# Nanobody mutations at the surface of VapC

The target is ribonuclease VapC from Hyphomicrobiales: MVVLLDTNVVSALRRPERQDIAFRTCLAGIDSETSFLSAITIMELRFGVQQEQKRNPIFSADLEKWLNEVVLINYSGRILPFDTAVALRTGTLATPNKRPSSDAMIAATALEHRLTVVTRNISNFESLGVPCLNPWAFQG

The starting binder is a nanobody, numbered sequentially along its chain: DVQLVESGGGLVQPGGSLRLSCAASESIANIKMLAWYRQGPGEQRELVAVIFRDGSTAYADSVKGRFTISRDNAKNMVYLLMSNLRPEDTAVYYCNRVGGGPWGQGTQVTVSS

Computed backbone of the complex, before any changes:
């Protein structure tokens, strides 16, 4: 299975020991070499660092270190760009009267590359027509 | 396909202990994830405990601290040590590899006074 990990899954992987048996078992069954990220997820993680700077600067520094030293290193070569092809596809998704969300951009990335989105928020991605899987609901 | 045969179930009082065994028909050394599941009356089968190839483990919250999964690759065995058993642990227990083939017959555990 070739997958695109949504931001909430990548965030949960920062502390895998805190996740339930369903999540841990699901993610252990996915080959790390076939796990991809969207550049939009990197943007969201960096925004999270920025948001925490005012509230909890020590935690913000820890998140920034994790982003730079773990996420960007471990997924080097497997972070998919938001390029023109993905942008064109994003513009075609069903988002009436609204600008495309980050979820729409991630969904378009997955559709363009024929990936399954791994996410806690199944409904957000199913409504956009992308195959998805919730690791917290994995039954084995 | 690896065939897995469960045994060791029985009737036990609340607070008691049981050790379940799972005998594999062939080598389990390279199986990435081996697990115990359980199915109570009228319920869906649920994941209870997992042991990974590297020996690390994971447990459902309902059994954490009371159950211990282990594997013996030399004997092709998987075990579930159950302690401080409760009536809600009453179920048929199954052993399988995660994402694996057909289910065995299971072994009944009944916790009753």
């Amino acid at each position: 299975m070739v997958v695109l990990l949504d931001t909430n899954v990548v965030s949960a992987l920062r502390r895998p020991e805190r996740q339930d048996i369903a999540f841990r078992t699901c993610l252990a069954g996915i080959d790390s070499e076939t796990s991809f990220l969207s550049a939009i997820t990197i943007m969201e993680l960096r925004f999270g660092v920025q948001q925490e700077q005012k509230r909890n600067p020590i935690f913000s520094a820890d998140l920034e270190k994790w982003l730079n030293e773990v996420v960007l290193i471990n997924y080097s070569g497997r972070i998919l760009p938001f390029d023109t092809a993905v942008a064109l596809r994003t513009g075609t998704l069903a988002t009436p009267n609204k600008r495309p969300s980050s979820d729409a951009m991630i969904a378009a990335t997955a559709l363009e590359h024929r990936l399954t989105v791994v996410t806690r928020n199944i409904s957000n991605f199913e409504s956009l027509g992308v195959p998805c899987l919730n690791p917290w609901a994995f039954q084995g | 396909d690896v065939q897995l045969v469960e045994s060791g179930g029985g009737l036990v009082q609340p607070g008691g202990s049981l050790r379940l065994s799972c005998a594999a028909s062939e080598s389990i050394a390279n199986i990435k994830m081996l697990a115990w599941y359980r199915q109570g009356p009228g319920e869906q089968r649920e994941l209870v405990a997992v042991i990974f190839r590297d020996g690390s483990t994971a447990y459902a919250d309902s059994v954490k601290g009371r159950f211990t999964i282990s594997r013996d690759n030399a004997k092709n065995m998987v075990y579930l040590l159950m302690s401080n058993l409760r009536p809600e642990d009453t179920a048929v227990y199954y052993c399988n590899r995660v994402g694996g083939g057909p289910w065995g017959q299971g072994t009944q555990v009944t916790v009753s006074s």

Every structure and outcome here is computed rather than measured in an assay.

## CDR2 and the target's helical surface

Round 1. Which label fits isoleucine in place of both Phe52 and Tyr59, with proline in place of Val98: beneficial, detrimental or neutral?

Prediction: Strongly detrimental. In the starting binder, Phe52 in CDR2 rests on the target's Ala28, Tyr59 grazes its Ile21, and Val98 in CDR3 lies against its Thr25 and Phe138. The variant cannot be placed reliably on the target. Proline may distort CDR3, but any of the three mutations could be responsible.

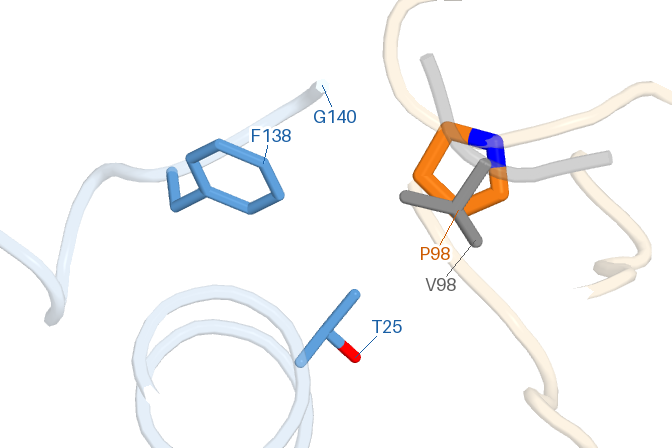
Proline in place of Val98 near Thr25, Phe138 and Gly140, with the old side chain gray, the new one orange and target residues blue. Only one of the repeated predictions is pictured each time, with dashes for its possible hydrogen bonds; only those that persist from model to model count as bonds in the text.

Round 2. Is the effect on affinity positive, negative or null with tyrosine in place of Phe52, aspartate in place of Thr57 and arginine in place of Tyr59?

Prediction: Negative, by a wide margin. The binder's Thr57 starts with a backbone hydrogen bond to the target's Arg24. Aspartate might seem a natural partner for that arginine, yet no dependable binding arrangement emerges, leaving no contacts to explain the loss.

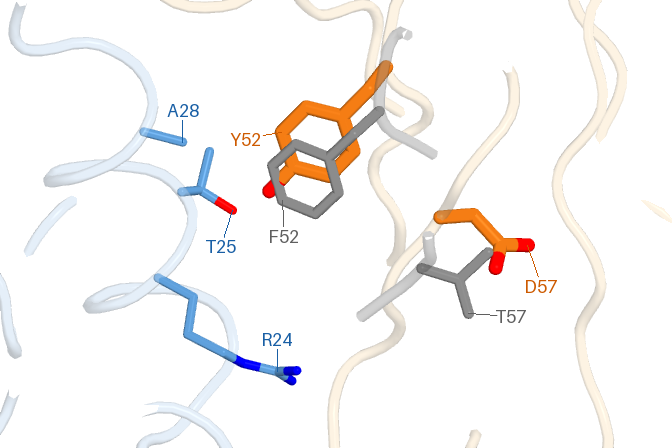
Tyrosine in place of Phe52 and aspartate in place of Thr57, with the target's Arg24, Thr25 and Ala28.

Round 3. Is binding preserved, improved or reduced with phenylalanine in place of Tyr59 alone?

Prediction: Preserved. Both rings only brush the target's Ile21, so the tyrosine hydroxyl appears to contribute little. With nothing gained, the starting design remains the current lead.

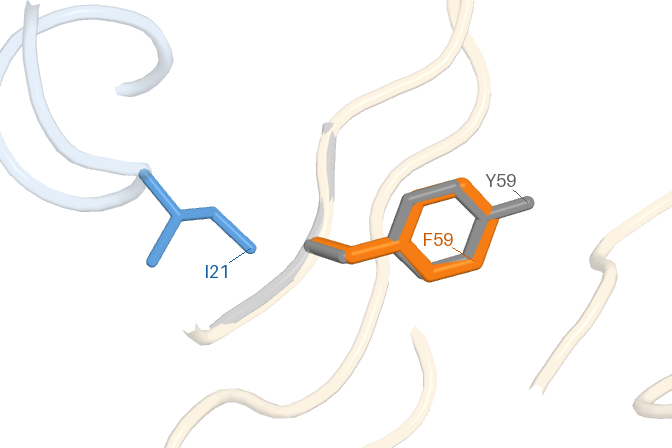
Phenylalanine in place of Tyr59, beside the target's Ile21.

Round 4. Could isoleucine in place of Val50, tyrosine in place of Phe52 and serine in place of Tyr59 give the binder a tighter hold?

Prediction: No, a much looser hold. Val50 in CDR2 sits against the target's Ile21 and Thr25, where an extra carbon might cause crowding. That is only a guess, since two other residues change and the modelled complex is too uncertain to read.

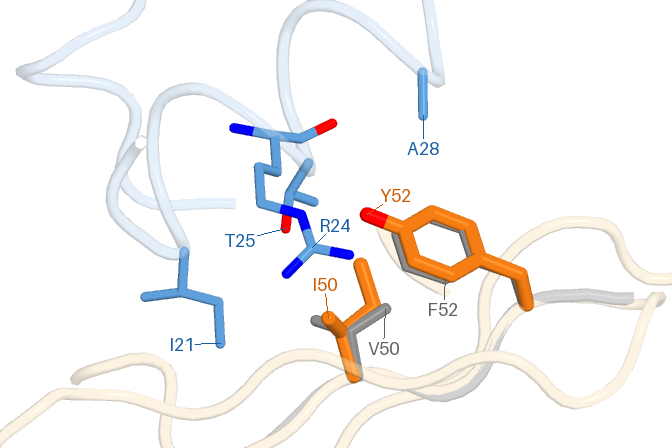
Isoleucine in place of Val50 and tyrosine in place of Phe52, overlaid on the earlier pose near the target's Ile21, Arg24, Thr25 and Ala28.

Round 5. What is your verdict on leucine in place of Ala58: a help, a hindrance or neither?

Prediction: A help. Alanine at this CDR2 position reaches only the target's Ile21, while leucine also meets Arg24, plausibly burying more nonpolar surface against the arginine's hydrocarbon stem. Elsewhere, the binder's Tyr37 gains contact with the target's Gly140, Met33 loses Thr25, and Thr57 gives up its hydrogen bond to Arg24. The Leu58 design becomes the current lead.

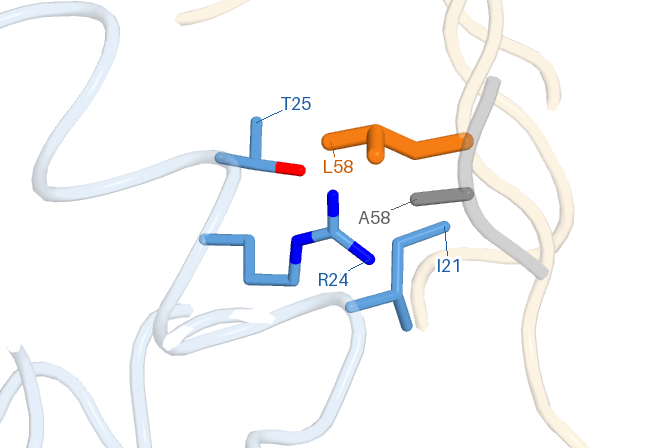
Leucine in place of Ala58, with the target's Ile21, Arg24 and Thr25.

## Around binder positions 33 and 58

Round 6. Would you call leucine in place of Met33 beneficial, detrimental or neutral?

Prediction: Detrimental. This CDR1 residue lies against the target's Ala28 whether it is methionine or leucine. The contacts do not account for the decline, and the current lead keeps Met33.

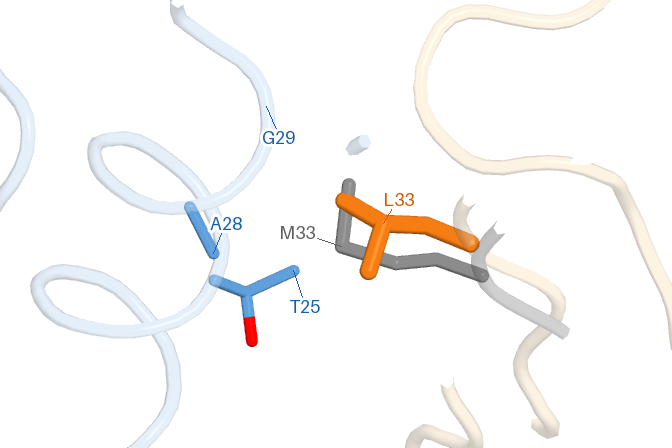
Leucine in place of Met33, near the target's Thr25, Ala28 and Gly29.

Round 7. Does glutamate in place of Leu58 have a positive, negative or null effect on affinity?

Prediction: Strongly negative. Glutamate still touches the target's Ile21 and trades leucine's packing against Arg24 for a salt bridge. Why would that disappoint? A charged group pays to shed its water, and in this variant the ion pair may not repay that cost and the lost nonpolar contact.

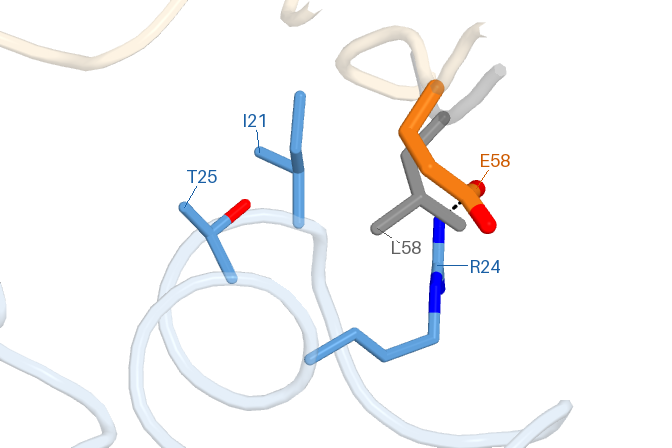
Glutamate in place of Leu58, with the target's Ile21, Arg24 and Thr25.

Round 8. Is binding preserved, improved or reduced with leucine in place of Met33, isoleucine in place of Leu58 and threonine in place of Gly101?

Prediction: Reduced. Leu33 keeps the target's Ala28, Ile58 keeps Ile21 and Arg24, and position 101 in CDR3 has no lasting contact before or after. The decline resembles that with Leu33 alone, but these unchanged contacts do not reveal its cause.

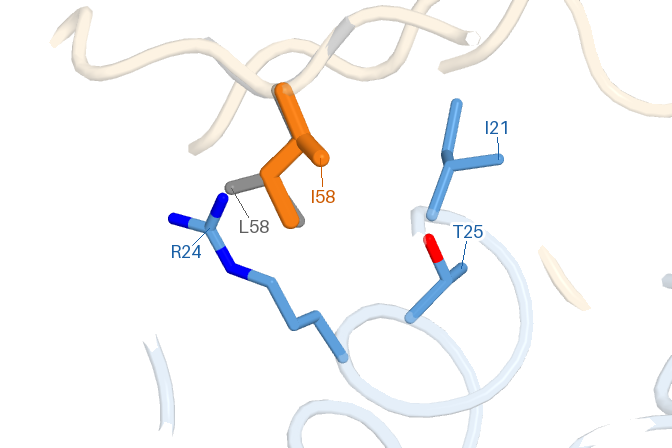
Isoleucine in place of Leu58, with the target's Ile21, Arg24 and Thr25.

Round 9. Might isoleucine in place of Val50, methionine in place of Phe52 and phenylalanine in place of Tyr59 tighten the binder's hold?

Prediction: No, a far looser hold. The packing of Val50 on the target's Ile21 and Thr25, and of Phe52 on Ala28, gives way to an uncertain placement. Phe59 alone is harmless in round 3, so suspicion falls on positions 50 and 52, without separating them.

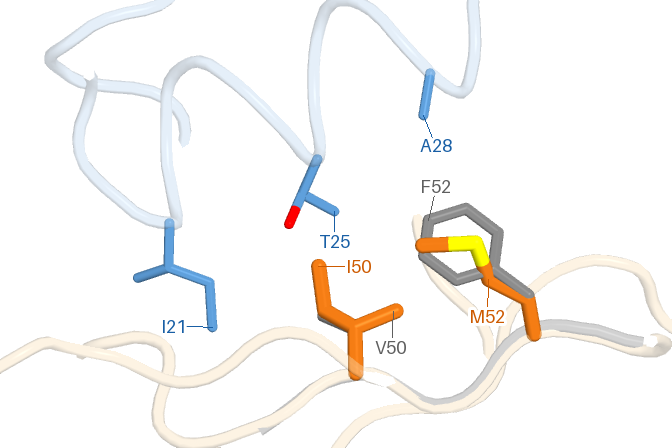
Isoleucine in place of Val50 and methionine in place of Phe52, overlaid on the earlier pose near the target's Ile21, Thr25 and Ala28.

Round 10. Are isoleucine in place of Met33, aspartate in place of Leu58 and asparagine in place of Gly99 a help, a hindrance or neither?

Prediction: Neither, really. Ile33 stays on the target's Ala28, while Asp58 touches Ile21 and forms a salt bridge with Arg24. In CDR3, Asn99 lies against the target's Phe138, where glycine only skims Gly140, and the binder's Val50 loses Ile21. Gains and losses may cancel, so an acid at position 58 is not always costly. The current lead is unchanged.

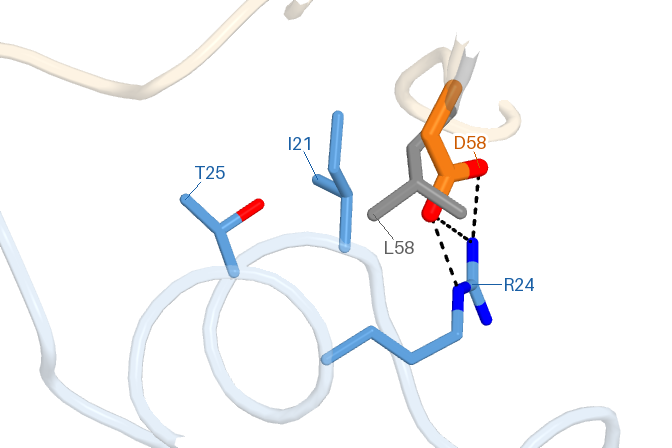
Aspartate in place of Leu58, with the target's Ile21, Arg24 and Thr25.

Round 11. Which label suits leucine in place of both Met33 and Phe52, with isoleucine in place of Leu58: beneficial, detrimental or neutral?

Prediction: Beneficial. Leu33 now spreads across the target's Thr25, Ala28 and Gly29, Leu52 recedes to a light touch on Ala28, and Ile58 retains Ile21 and Arg24. The binder's Lys32 gains a salt bridge with the target's Asp31, and its Ala60 reaches Ile21, although Tyr37 loses Gly140.

Compare round 8, which shares Leu33 and Ile58 but has Phe52 and Thr101. Removing the ring at 52 may let CDR1 settle closer, though the gain belongs to the combination. All three mutations carry forward into the current lead.

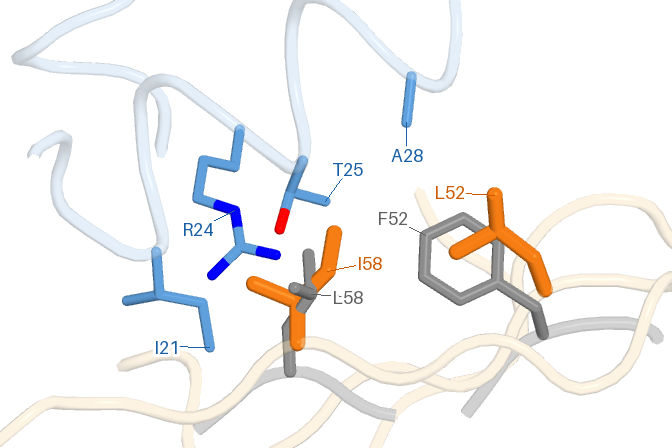
Isoleucine in place of Leu58 and leucine in place of Phe52, with the target's Ile21, Arg24, Thr25 and Ala28.

## CDR1 and the target's Asp31 loop

Round 12. Is the effect on affinity positive, negative or null with tryptophan in place of both Lys32 and Val50, and phenylalanine in place of Val98?

Prediction: Sharply negative. In the current lead, Lys32 pairs with the target's Asp31 and hydrogen-bonds to the backbone of Ala28. Val50 meets Ile21 and Thr25, and Val98 meets Thr25, Phe138 and Gly140. With three aromatic replacements, no convincing complex forms, perhaps through crowding, lost charge or both.

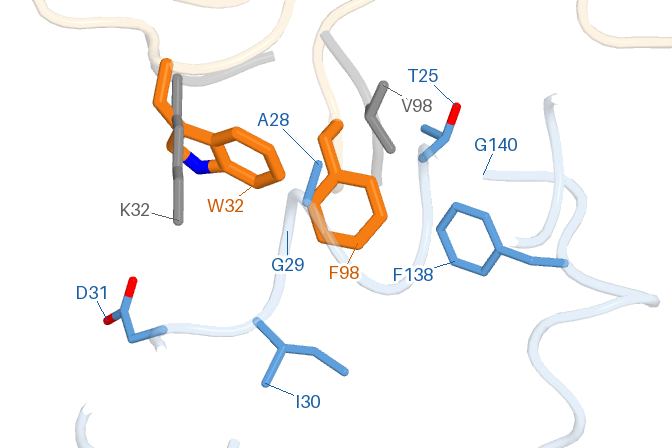
Tryptophan in place of Lys32 and phenylalanine in place of Val98, overlaid on the earlier pose near the target's Thr25, Ala28 to Asp31, Phe138 and Gly140.

Round 13. Is binding preserved, improved or reduced by glycine in place of Lys32?

Prediction: Greatly reduced. Glycine makes no persistent contact, so the links to the target's Ala28 and Asp31 both disappear. This single mutation suggests that the lysine side chain matters, although glycine could also loosen the loop.

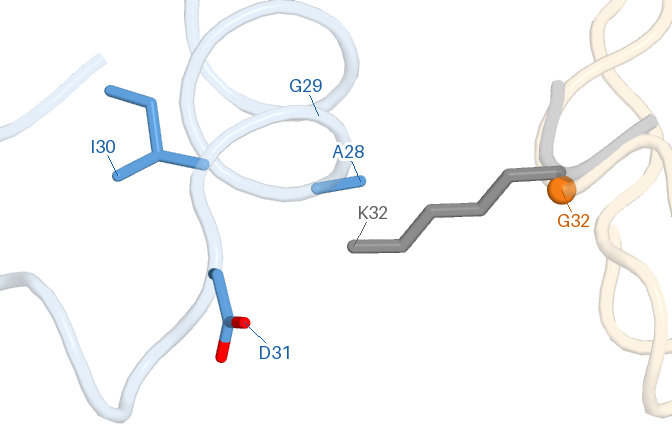
Glycine in place of Lys32, near the target's Ala28, Gly29, Ile30 and Asp31.

Round 14. Could methionine in place of Lys32 give a tighter hold on the target?

Prediction: No, a much looser one. Methionine is long and flexible like lysine, but has no charged amino group to offer the target's Asp31 or the Ala28 backbone. The binder finds no reliable position, suggesting that length alone is insufficient.

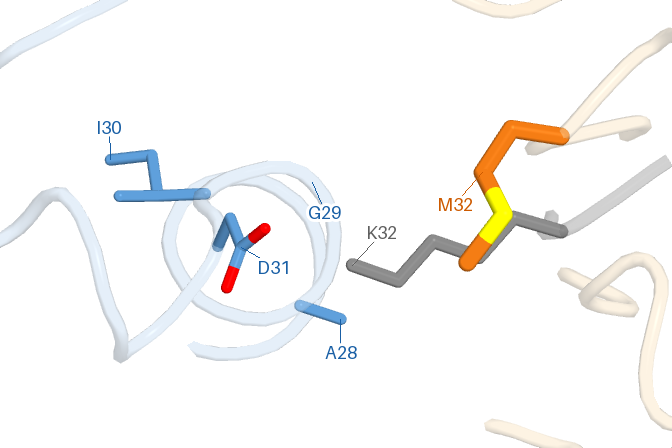
Methionine in place of Lys32, near the target's Ala28, Gly29, Ile30 and Asp31.

Round 15. What about tyrosine in place of Lys32: a help, a hindrance or neither?

Prediction: A serious hindrance. Tyrosine can donate a hydrogen bond but cannot form a salt bridge with the target's Asp31, and again the complex is poorly defined. Positive charge is what all the replacements at 32 lack, making it the likeliest explanation. The current lead keeps lysine.

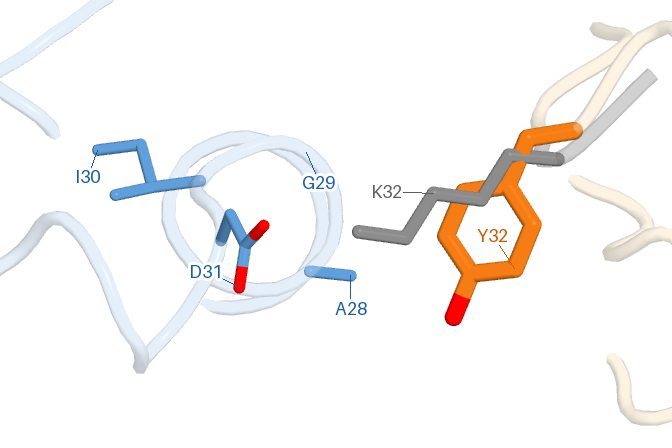
Tyrosine in place of Lys32, near the target's Ala28, Gly29, Ile30 and Asp31.

## Across CDR2 and CDR3

Round 16. Are phenylalanine in place of Val50, alanine in place of Ile58 and leucine in place of Tyr59 beneficial, detrimental or neutral?

Prediction: Highly detrimental. All three binder positions adjoin the target's Ile21, though Tyr59 only lightly. Adding bulk at 50 while trimming 58 may spoil the fit around it, but without a trustworthy pose this remains conjecture.

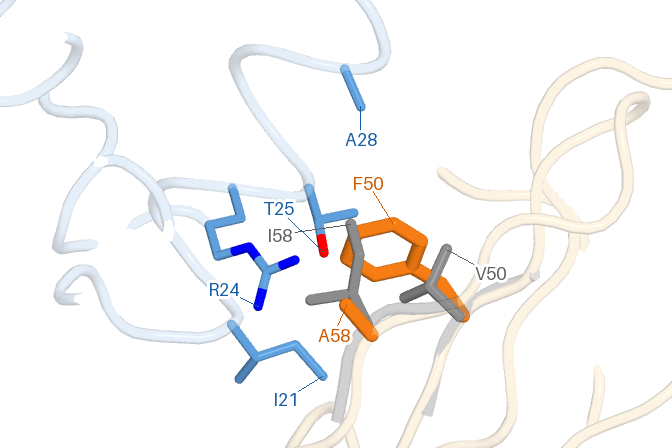
Phenylalanine in place of Val50 and alanine in place of Ile58, overlaid on the earlier pose near the target's Ile21, Arg24, Thr25 and Ala28.

Round 17. Do aspartate in place of Leu52, leucine in place of Gly55 and asparagine in place of Gly99 have a positive, negative or null effect on affinity?

Prediction: Null. Asp52 loses leucine's faint contact with the target's Ala28, and position 55 stays clear of the target. Asn99 rests on Phe138 and forms a hydrogen bond with Gly140, backbone to backbone, where glycine makes only a glancing contact. Meanwhile the binder's Lys32 loses both its polar links. The CDR3 gains may compensate, so those links are apparently not indispensable in every design. The current lead stands.

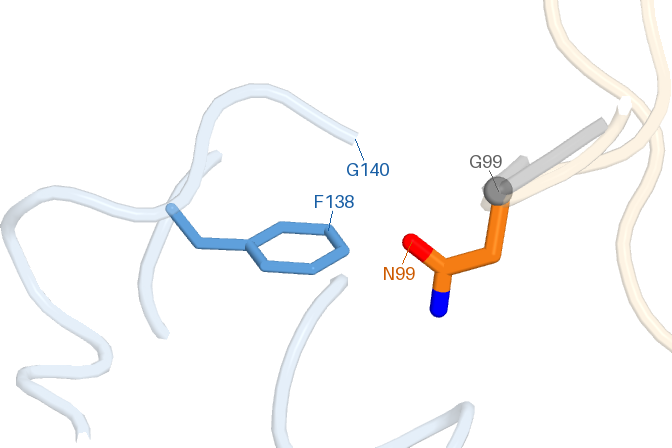
Asparagine in place of Gly99, with the target's Phe138 and Gly140.

Round 18. Is binding preserved, improved or reduced with methionine in place of both Leu52 and Thr57, and aspartate in place of Tyr59?

Prediction: Reduced. Met52 sits more fully on the target's Ala28, Met57 brushes Arg24 as threonine does, and Asp59 grazes Arg24 as well as Ile21. More contact brings no benefit here, and the cause of the decline is unclear.

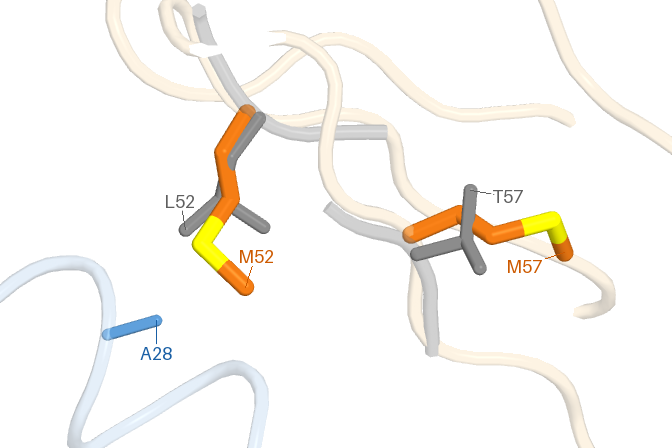
Methionine in place of Leu52 and Thr57, with the target's Ala28.

## The whole interface

The best design comes from round 11, carrying Leu33, Leu52 and Ile58. It has a confidently modelled interface and is predicted to bind far better than the starting nanobody.

Its sequence is: DVQLVESGGGLVQPGGSLRLSCAASESIANIKLLAWYRQGPGEQRELVAVILRDGSTIYADSVKGRFTISRDNAKNMVYLLMSNLRPEDTAVYYCNRVGGGPWGQGTQVTVSS

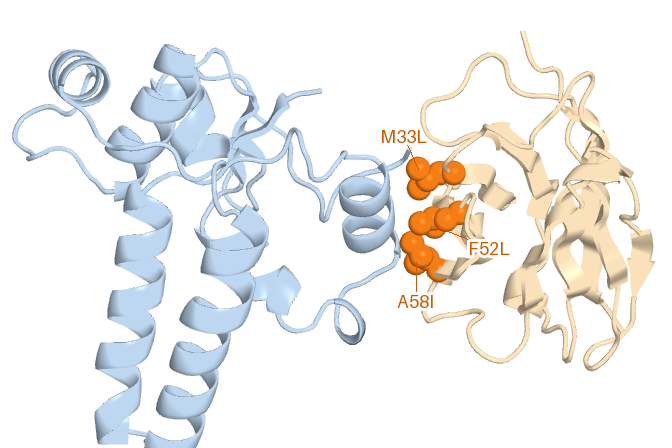
The final complex, with the target pale blue, the binder pale orange and side chains that differ from the start as orange spheres.

What does this target want from a binder? The predictions favor aliphatic side chains over its helical Ile21, Arg24, Thr25, Ala28 and Gly29. The binder's Leu47, Val50 and Ala60 gather around Ile21, while a branched hydrophobic residue at 58 spans Ile21 and Arg24. Leu33 covers Thr25, Ala28 and Gly29, but is favored only in the combination with Leu52 and Ile58. Val98 links Thr25 to the target's terminal Phe138 and Gly140. At the polar edge, the predictions favor lysine at binder position 32, facing Asp31 and the Ala28 backbone.

They argue against uncharged replacements for Lys32 and against glutamate at 58, despite its salt bridge. Enlarging Val50 or replacing Val98 also looks risky, although those mutations appear only alongside others.